# Side-chain replacements in a minibinder against a DUF2680 protein

The target is a DUF2680 domain-containing protein from Bacillales.

Target sequence: MKAPVKKFFLTSILMMSFTPIGYANNVIQQHANGEEGQLVYHVKYDYDAICKVLGITQDVYDQYWKEGLSIVDMAKREGIDQREIINYFVTFHYQEMQKWRKKGAMNEHHYFDLVYDLKDEITDFIERNPNKE

Starting binder: SEEEVEVEVVSEEDEDGIVRRRFDVRYSKKGKKPQDWFVTTVGRKGELDEEESVERVIPLVRRLVAEEEEEEEQ

Predicted starting complex, target first:
């Protein structure tokens, strides 16, 4: 049973706003103690690497995305096994999570919870395209 | 320049009232390729709802995007 996904869309007019780094970092740095709203982990996806796994260029990726193809749909069209896509994302997240653990930013309990749900999270992500619906 | 932020959030509460949230954030500015960020947080039931949690994650991602852009200029 999957939890419902909510979508939020924001267009910002306040382009030159400065958010104090110290404030955002303080909120982020409380993750190890289980405080409310505590940041556990973040990572930027690497679309050059994703495109390499799919065997396509970013221009082709962008065209497929506009057509409403999810990453899984793109893999199917390109003859790439979905398991290879999942394995890439699992490995990518695993490596990033180890960096967070080594610097003390992620406790063992949060790490285990992330790992436990990781395949399902990746499956939901790679099946999504907002242009499809 | 105009920016657009799209956030998908999934929240799961366990039987102890611990709420785990996962955010898939797409950040884009006109003329630049989008950046996609994955963020997770933990909290307690009743302290921050999903909208409040999104309002905290957006400034974080803006800062992360700004830091990425500074590194690319070097």
């Amino acid at each position: 049973m999957k939890a419902p996904v909510k979508k939020f869309f924001l267009t910002s007019i306040l382009m030159m706003s400065f958010t104090p780094i110290g404030y955002a970092n303080n909120v982020i740095q409380q993750h190890a103690n289980g405080e409310e709203g505590q940041l556990v982990y973040h990572v930027k996806y690497d679309y050059d690497a994703i495109c390499k796994v799919l065997g396509i260029t970013q221009d082709v990726y962008d065209q497929y995305w506009k057509e409403g193809l999810s990453i899984v749909d793109m893999a199917k069209r390109e003859g790439i096994d979905q398991r290879e896509i999942i394995n890439y994302f699992v490995t990518f997240h695993y490596q990033e999570m180890q960096k967070w653990r080594k610097k003390g930013a992620m406790n063992e309990h949060h790490y285990f919870d992330l790992v436990y749900d990781l395949k399902d999270e990746i499956t939901d992500f790679i099946e999504r395209n907002p242009n499809k619906e | 320049s105009e920016e657009e932020v799209e956030v998908e959030v999934v929240s799961e509460e366990d039987e102890d009232g611990i709420v785990r949230r996962r955010f898939d954030v797409r950040y884009s500015k006109k003329g630049k390729k989008p950046q996609d960020w994955f963020v997770t947080t933990v909290g307690r039931k009743g302290e921050l709802d999903e909208e409040e949690s999104v309002e905290r994650v957006i400034p974080l991602v803006r800062r992360l995007v700004a830091e990425e852009e500074e590194e690319e200029e070097q």

Every structure and binding outcome here is a prediction from a modelled interface, with nothing measured.

## V7S + R20V

What happens when the starting binder, our first parent, takes V7S + R20V in its first and second strands?

Prediction: Affinity is expected to fall. The binder shifts, and position 7 loses its backbone hydrogen bond to target F8. Binder R20 rests against target D113, which the shorter, uncharged valine hardly reaches. Either loss could be responsible, and the parent stays.

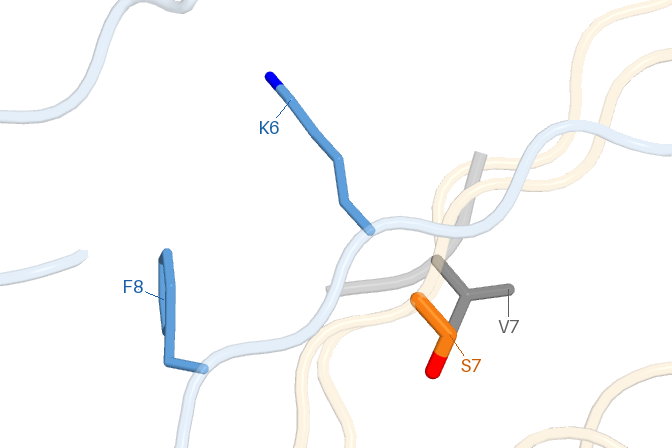
V7S near target K6 and F8, with the old side chain gray, the new one orange and target residues blue. In every panel, a dashed line is a polar contact in that particular model; the text follows the consensus of the predictions, so the two can differ.

## R22L + W37L + G43A + E50Y

How does the parent respond to R22L + W37L + G43A + E50Y?

Prediction: Binding is expected to be far weaker. The mutant cannot be placed reliably, leaving only the old contacts as clues. Binder R22 and E50 form salt bridges with target E121 and K6, which neutral replacements cannot keep. Binder W37 covers target V43 and K44, while G43 skims target E36 and G37. No single replacement can be blamed.

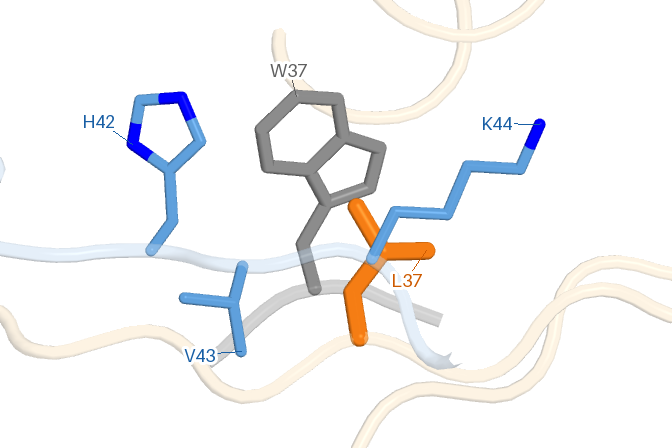
W37L with target H42, V43 and K44.

## V39Y

What does V39Y do on its own in the third strand?

Prediction: It is expected to reduce affinity sharply. Binder V39 lies against target H42, and with tyrosine no dependable complex emerges. The large ring may not fit where the compact valine does.

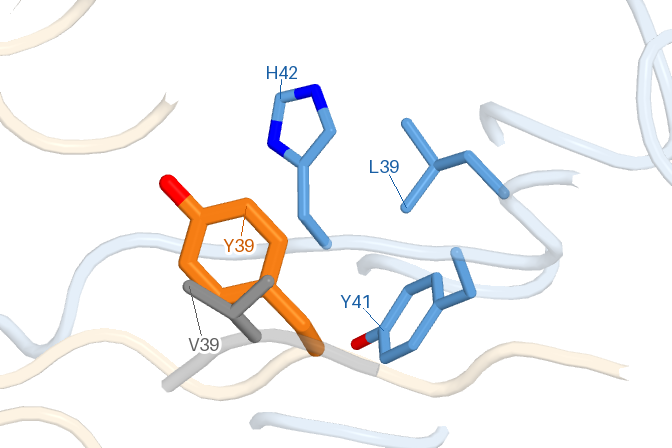
V39Y beside target L39, Y41 and H42.

## F38N + R44K

Along the same strand, which way does F38N + R44K move binding?

Prediction: Predicted affinity rises, and this mutant becomes the parent. Binder N38 keeps the backbone bond to target V43 and contact with Y45 and H93, but gives up the ring's contact with Y41. Neither residue at binder position 44 engages the target consistently. These contacts do not explain the gain.

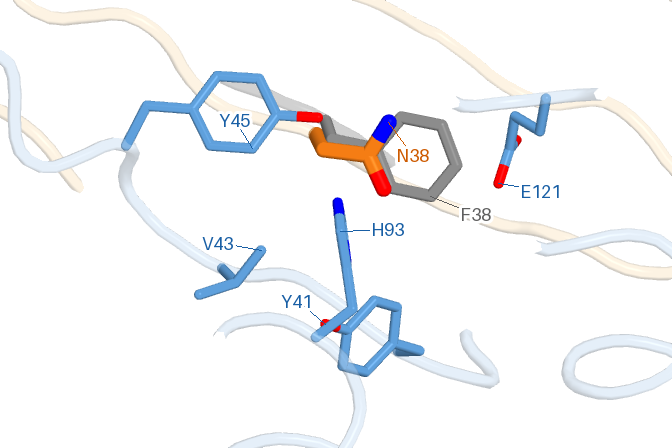
F38N among target Y41, V43, Y45, H93 and E121.

## R56E

What follows when R56E reverses a charge on the binder's helix?

Prediction: Predicted affinity falls steeply. The parent's R56 leans on target H31, whereas the mutant has no trustworthy placement. Glutamate may lose that contact and be repelled by nearby acidic residues of the target.

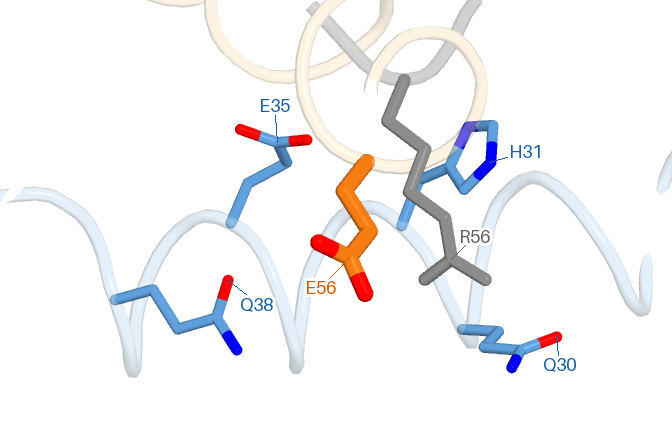
R56E laid onto the parent's pose, with target Q30, H31, E35 and Q38.

## N38D

How does N38D, an exchange of amide for acid, compare with the parent?

Prediction: Predicted binding is weaker. Binder D38 retains the backbone bond to target V43 and contact with Y45 and H93, even adding a hydrogen bond to Y45. The cost of partly burying a charge near target E121 may outweigh that addition, so asparagine stays.

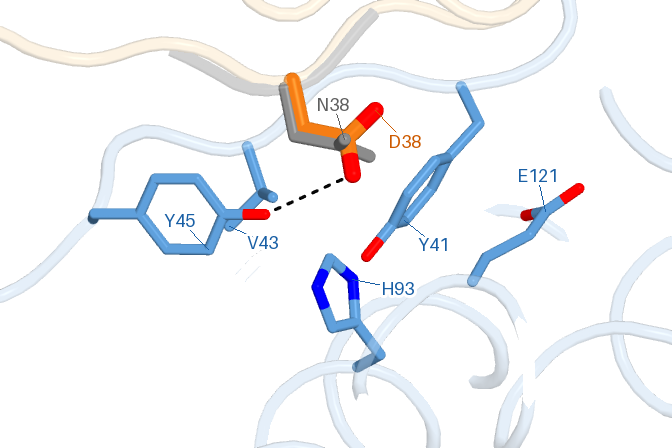
N38D with target Y41, V43, Y45, H93 and E121.

## E3S + E8W + Q35Y + D36N

What should we expect from E3S + E8W + Q35Y + D36N, which removes acids and adds rings?

Prediction: The set is expected to reduce affinity greatly. Binder W8 reaches target P130 but forfeits the salt bridge to R128, and binder S3 loses the backbone bond to target S12. Binder Y35 and N36 preserve the earlier contacts, with N36 adding target F125. The first-strand losses are plausible causes, though neither is isolated.

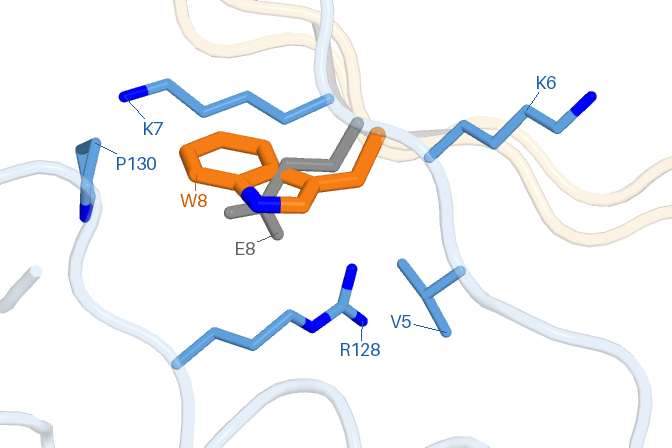
E8W beside target V5, K6, K7, R128 and P130.

## E8D + E12K + P34A + P59A

Suppose the parent instead takes E8D + E12K + P34A + P59A: what then?

Prediction: This combination is expected to enhance affinity, and it becomes the parent. Binder D8 forms salt bridges with target K7 as well as R128. E12K replaces an acid close to target D117 with a lysine that pairs with target E121. Binder A59 gains contact with target I28, while loop position 34 remains uninvolved. Better charge matching may help, but the credit belongs to the whole set.

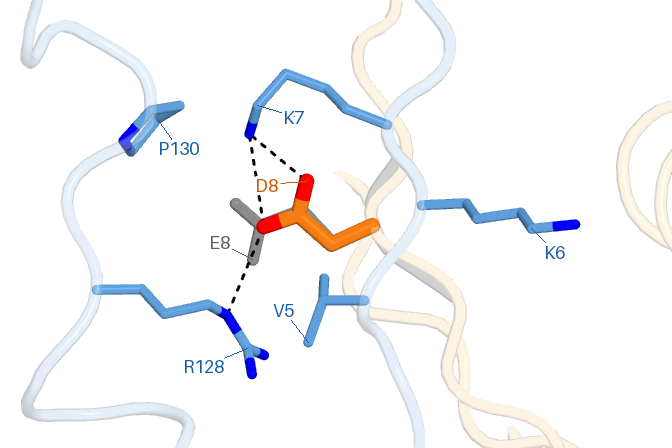
E8D beside target V5, K6, K7, R128 and P130.

## V5A + E6Y + V42F + V54L

How does this parent fare with V5A + E6Y + V42F + V54L?

Prediction: Predicted affinity falls. Binder A5 touches target L10 without the former backbone bond, and Y6 loses a salt bridge to target K7. Binder F42 spreads over target H110, D113 and L114, while L54 still meets target F8. The added surface apparently fails to offset the lost polar interactions.

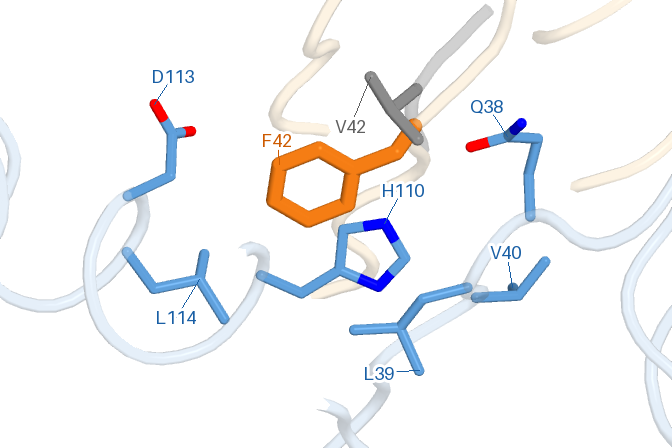
V42F among target Q38, L39, V40, H110, D113 and L114.

## D8E + V10F + W37Y + T40Y

What is the effect of D8E + V10F + W37Y + T40Y, spread over the first and third strands?

Prediction: Predicted binding is much weaker. Binder F10 adds contact with target R128, and Y40 extends to target Y41, H93 and E121. However, binder E8 loses the salt bridge to target K7, Y37 loses target V43, and N38 loses target H93. The tyrosine at 40 may gain its contacts at a neighbour's expense.

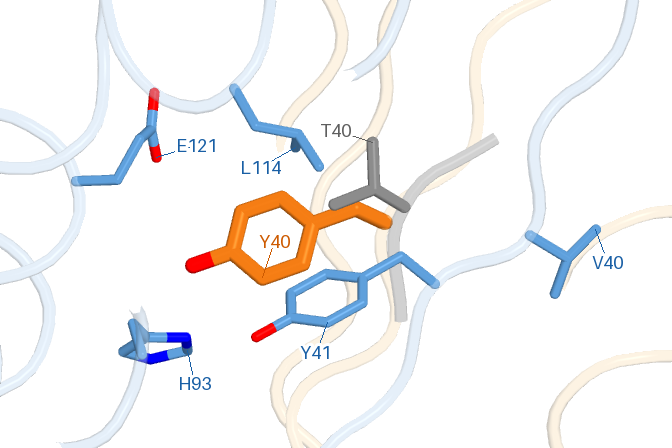
T40Y with target V40, Y41, H93, L114 and E121.

## V5I + E68Q

What comes of V5I + E68Q, which adds a carbon to the first strand and neutralizes an acid on the helix?

Prediction: A large fall in affinity is expected. The binder moves, and its I5 meets target F18 in place of the backbone pairing with target L10. Binder Q68 loses the salt bridge to target K44. Either interaction may help hold the chains in alignment.

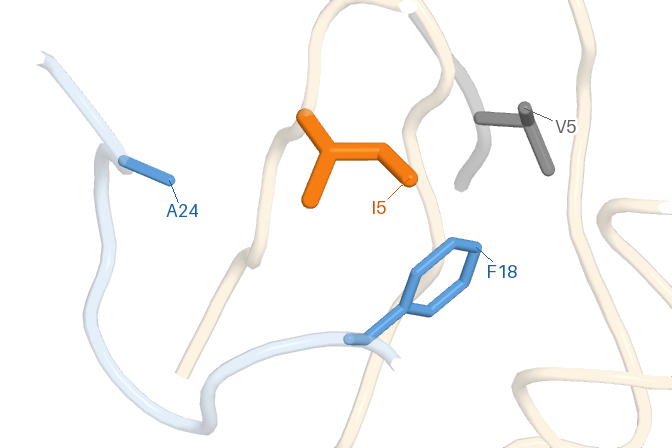
V5I near target F18 and A24, with the parent laid onto the mutant's pose.

## R22K + D24F

How does the second strand take R22K + D24F?

Prediction: The pair is expected to reduce affinity substantially. Binder K22 still touches target E121, and F24 lies against target F125 and R128, but the salt bridges to E121 and R128 disappear. Binder K12 also loses its bridge to target E121. Simple contact seems a poor substitute for charge pairing here.

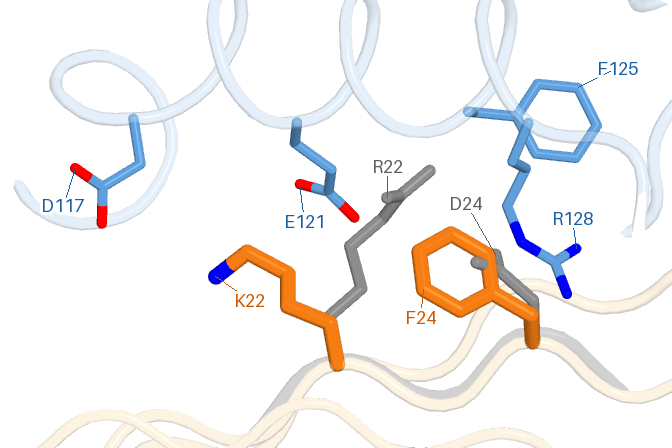
R22K + D24F near target D117, E121, F125 and R128, with the parent laid onto the mutant's pose.

## N38F

What if N38F restores the starting phenylalanine?

Prediction: Predicted affinity is about unchanged, and the parent keeps N38. The ring regains target Y41 and the backbone bond to target V43 persists, while binder R20 loses a salt bridge to target D117. Both neutral residues suit this background, which cautions against crediting the earlier F38N + R44K gain to asparagine alone.

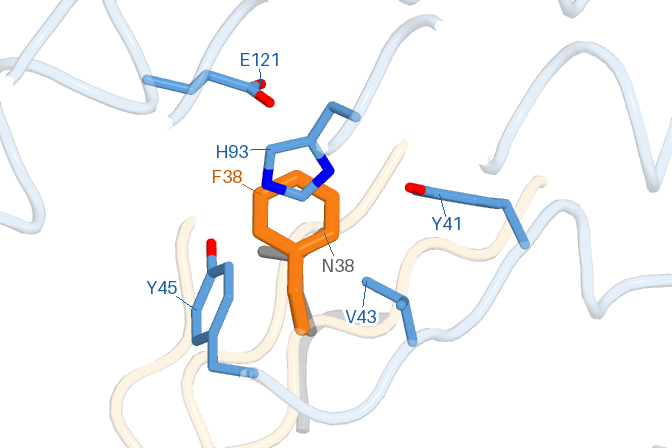
N38F among target Y41, V43, Y45, H93 and E121.

## W37Y + T40Y + R56E + L64F

Where does W37Y + T40Y + R56E + L64F leave binding?

Prediction: Predicted affinity falls a long way. Binder Y37 again loses target V43, and Y40 again reaches target H93 as binder N38 loses it. On the helix, E56 gives up target H31, while F64 maintains contact with target H42. R56E is a suspect given its result alone, but the tyrosines may contribute.

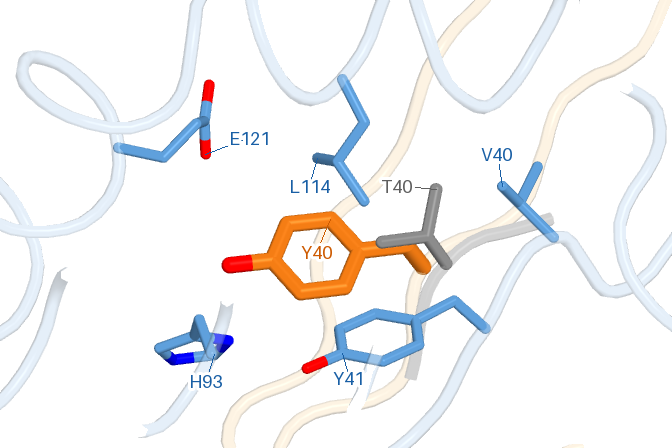
T40Y in this mutant, with target V40, Y41, H93, L114 and E121.

## E47R

What does E47R, a charge reversal in a binder loop, do to affinity?

Prediction: Modelled binding is far weaker. Neither residue holds a lasting target contact, yet the binder shifts, and its E3 and V5 lose their backbone bonds to target S12 and L10. Local contacts do not explain this distant effect.

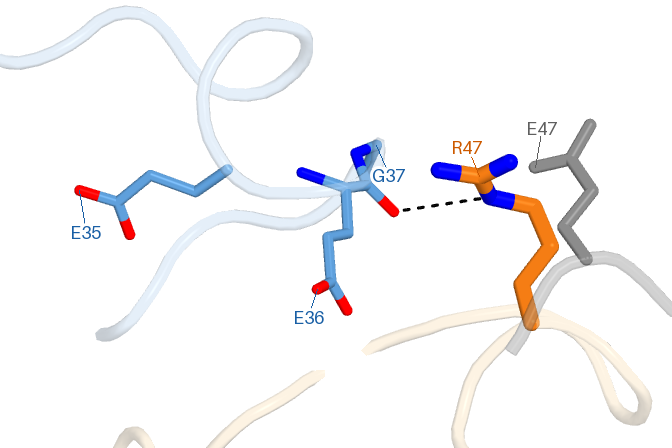
E47R near target E35, E36 and G37.

## G43Q

What happens when G43Q adds a side chain to the third strand?

Prediction: Predicted binding is stronger, and the replacement is kept. Binder Q43 only grazes target G37, where glycine has no consistent contact. Neighbouring binder V42 gains target L39, although binder E2 loses target T11 and K12 loses its bridge to target E121. Replacing a flexible glycine may steady the strand, but the contacts do not settle the cause.

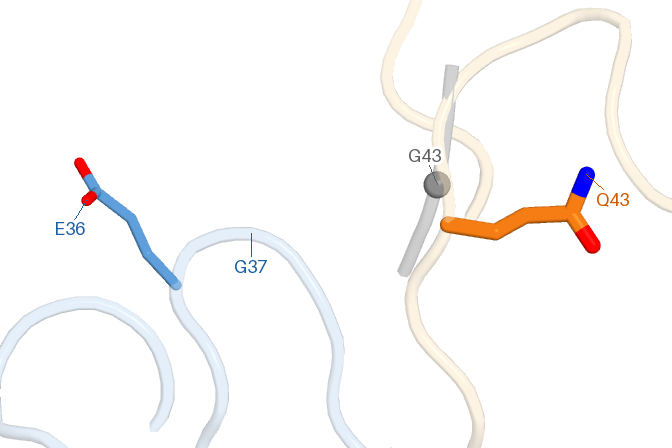
G43Q beside target E36 and G37.

## The resulting binder

The G43Q mutant is the best design overall. It carries E8D + E12K + P34A + F38N + G43Q + R44K + P59A, has a confidently modelled interface, and is predicted to bind far more strongly than the starting binder.

Final binder: SEEEVEVDVVSKEDEDGIVRRRFDVRYSKKGKKAQDWNVTTVQKKGELDEEESVERVIALVRRLVAEEEEEEEQ

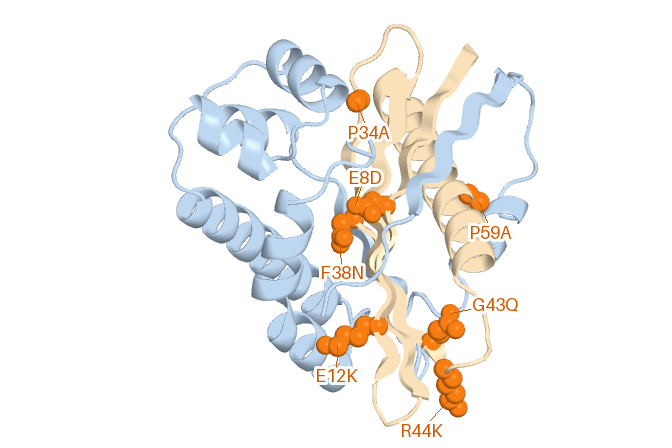
The final complex, with the target pale blue, the binder pale orange and side chains that differ from the start as orange spheres.

## What does this target want from a binder?

The predictions favor backbone pairing along the binder's first and third strands. In the final model, binder positions 1, 3 and 5 pair with target L14, S12 and L10, and positions 36, 38, 40 and 42 with target Y45, V43, Y41 and L39. On the third strand, single replacements support compact valine at 39, neutral asparagine or phenylalanine at 38, and glutamine over glycine at 43. Combined replacements suggest keeping the broad W37 and the small T40.

They also favor complementary charges. Basic binder K12, R20 and R22 face the target's acidic D117, E121 and D124, while binder E50 and E68 pair with target K6 and K44. Acids at binder 8 and 24 also appear preferable, though their salt bridges are absent from the final model. The helix supplies nonpolar V54, I58, L60 and L64 against target F8, L10, I28 and H42.

The clearest things to avoid in the binder, according to the predictions, are tyrosine at 39, aspartate at 38, and the reversals E47R and R56E. Added aromatic bulk deserves caution too, since the mutants that gain ring contacts while losing backbone bonds or salt bridges bring no predicted improvement.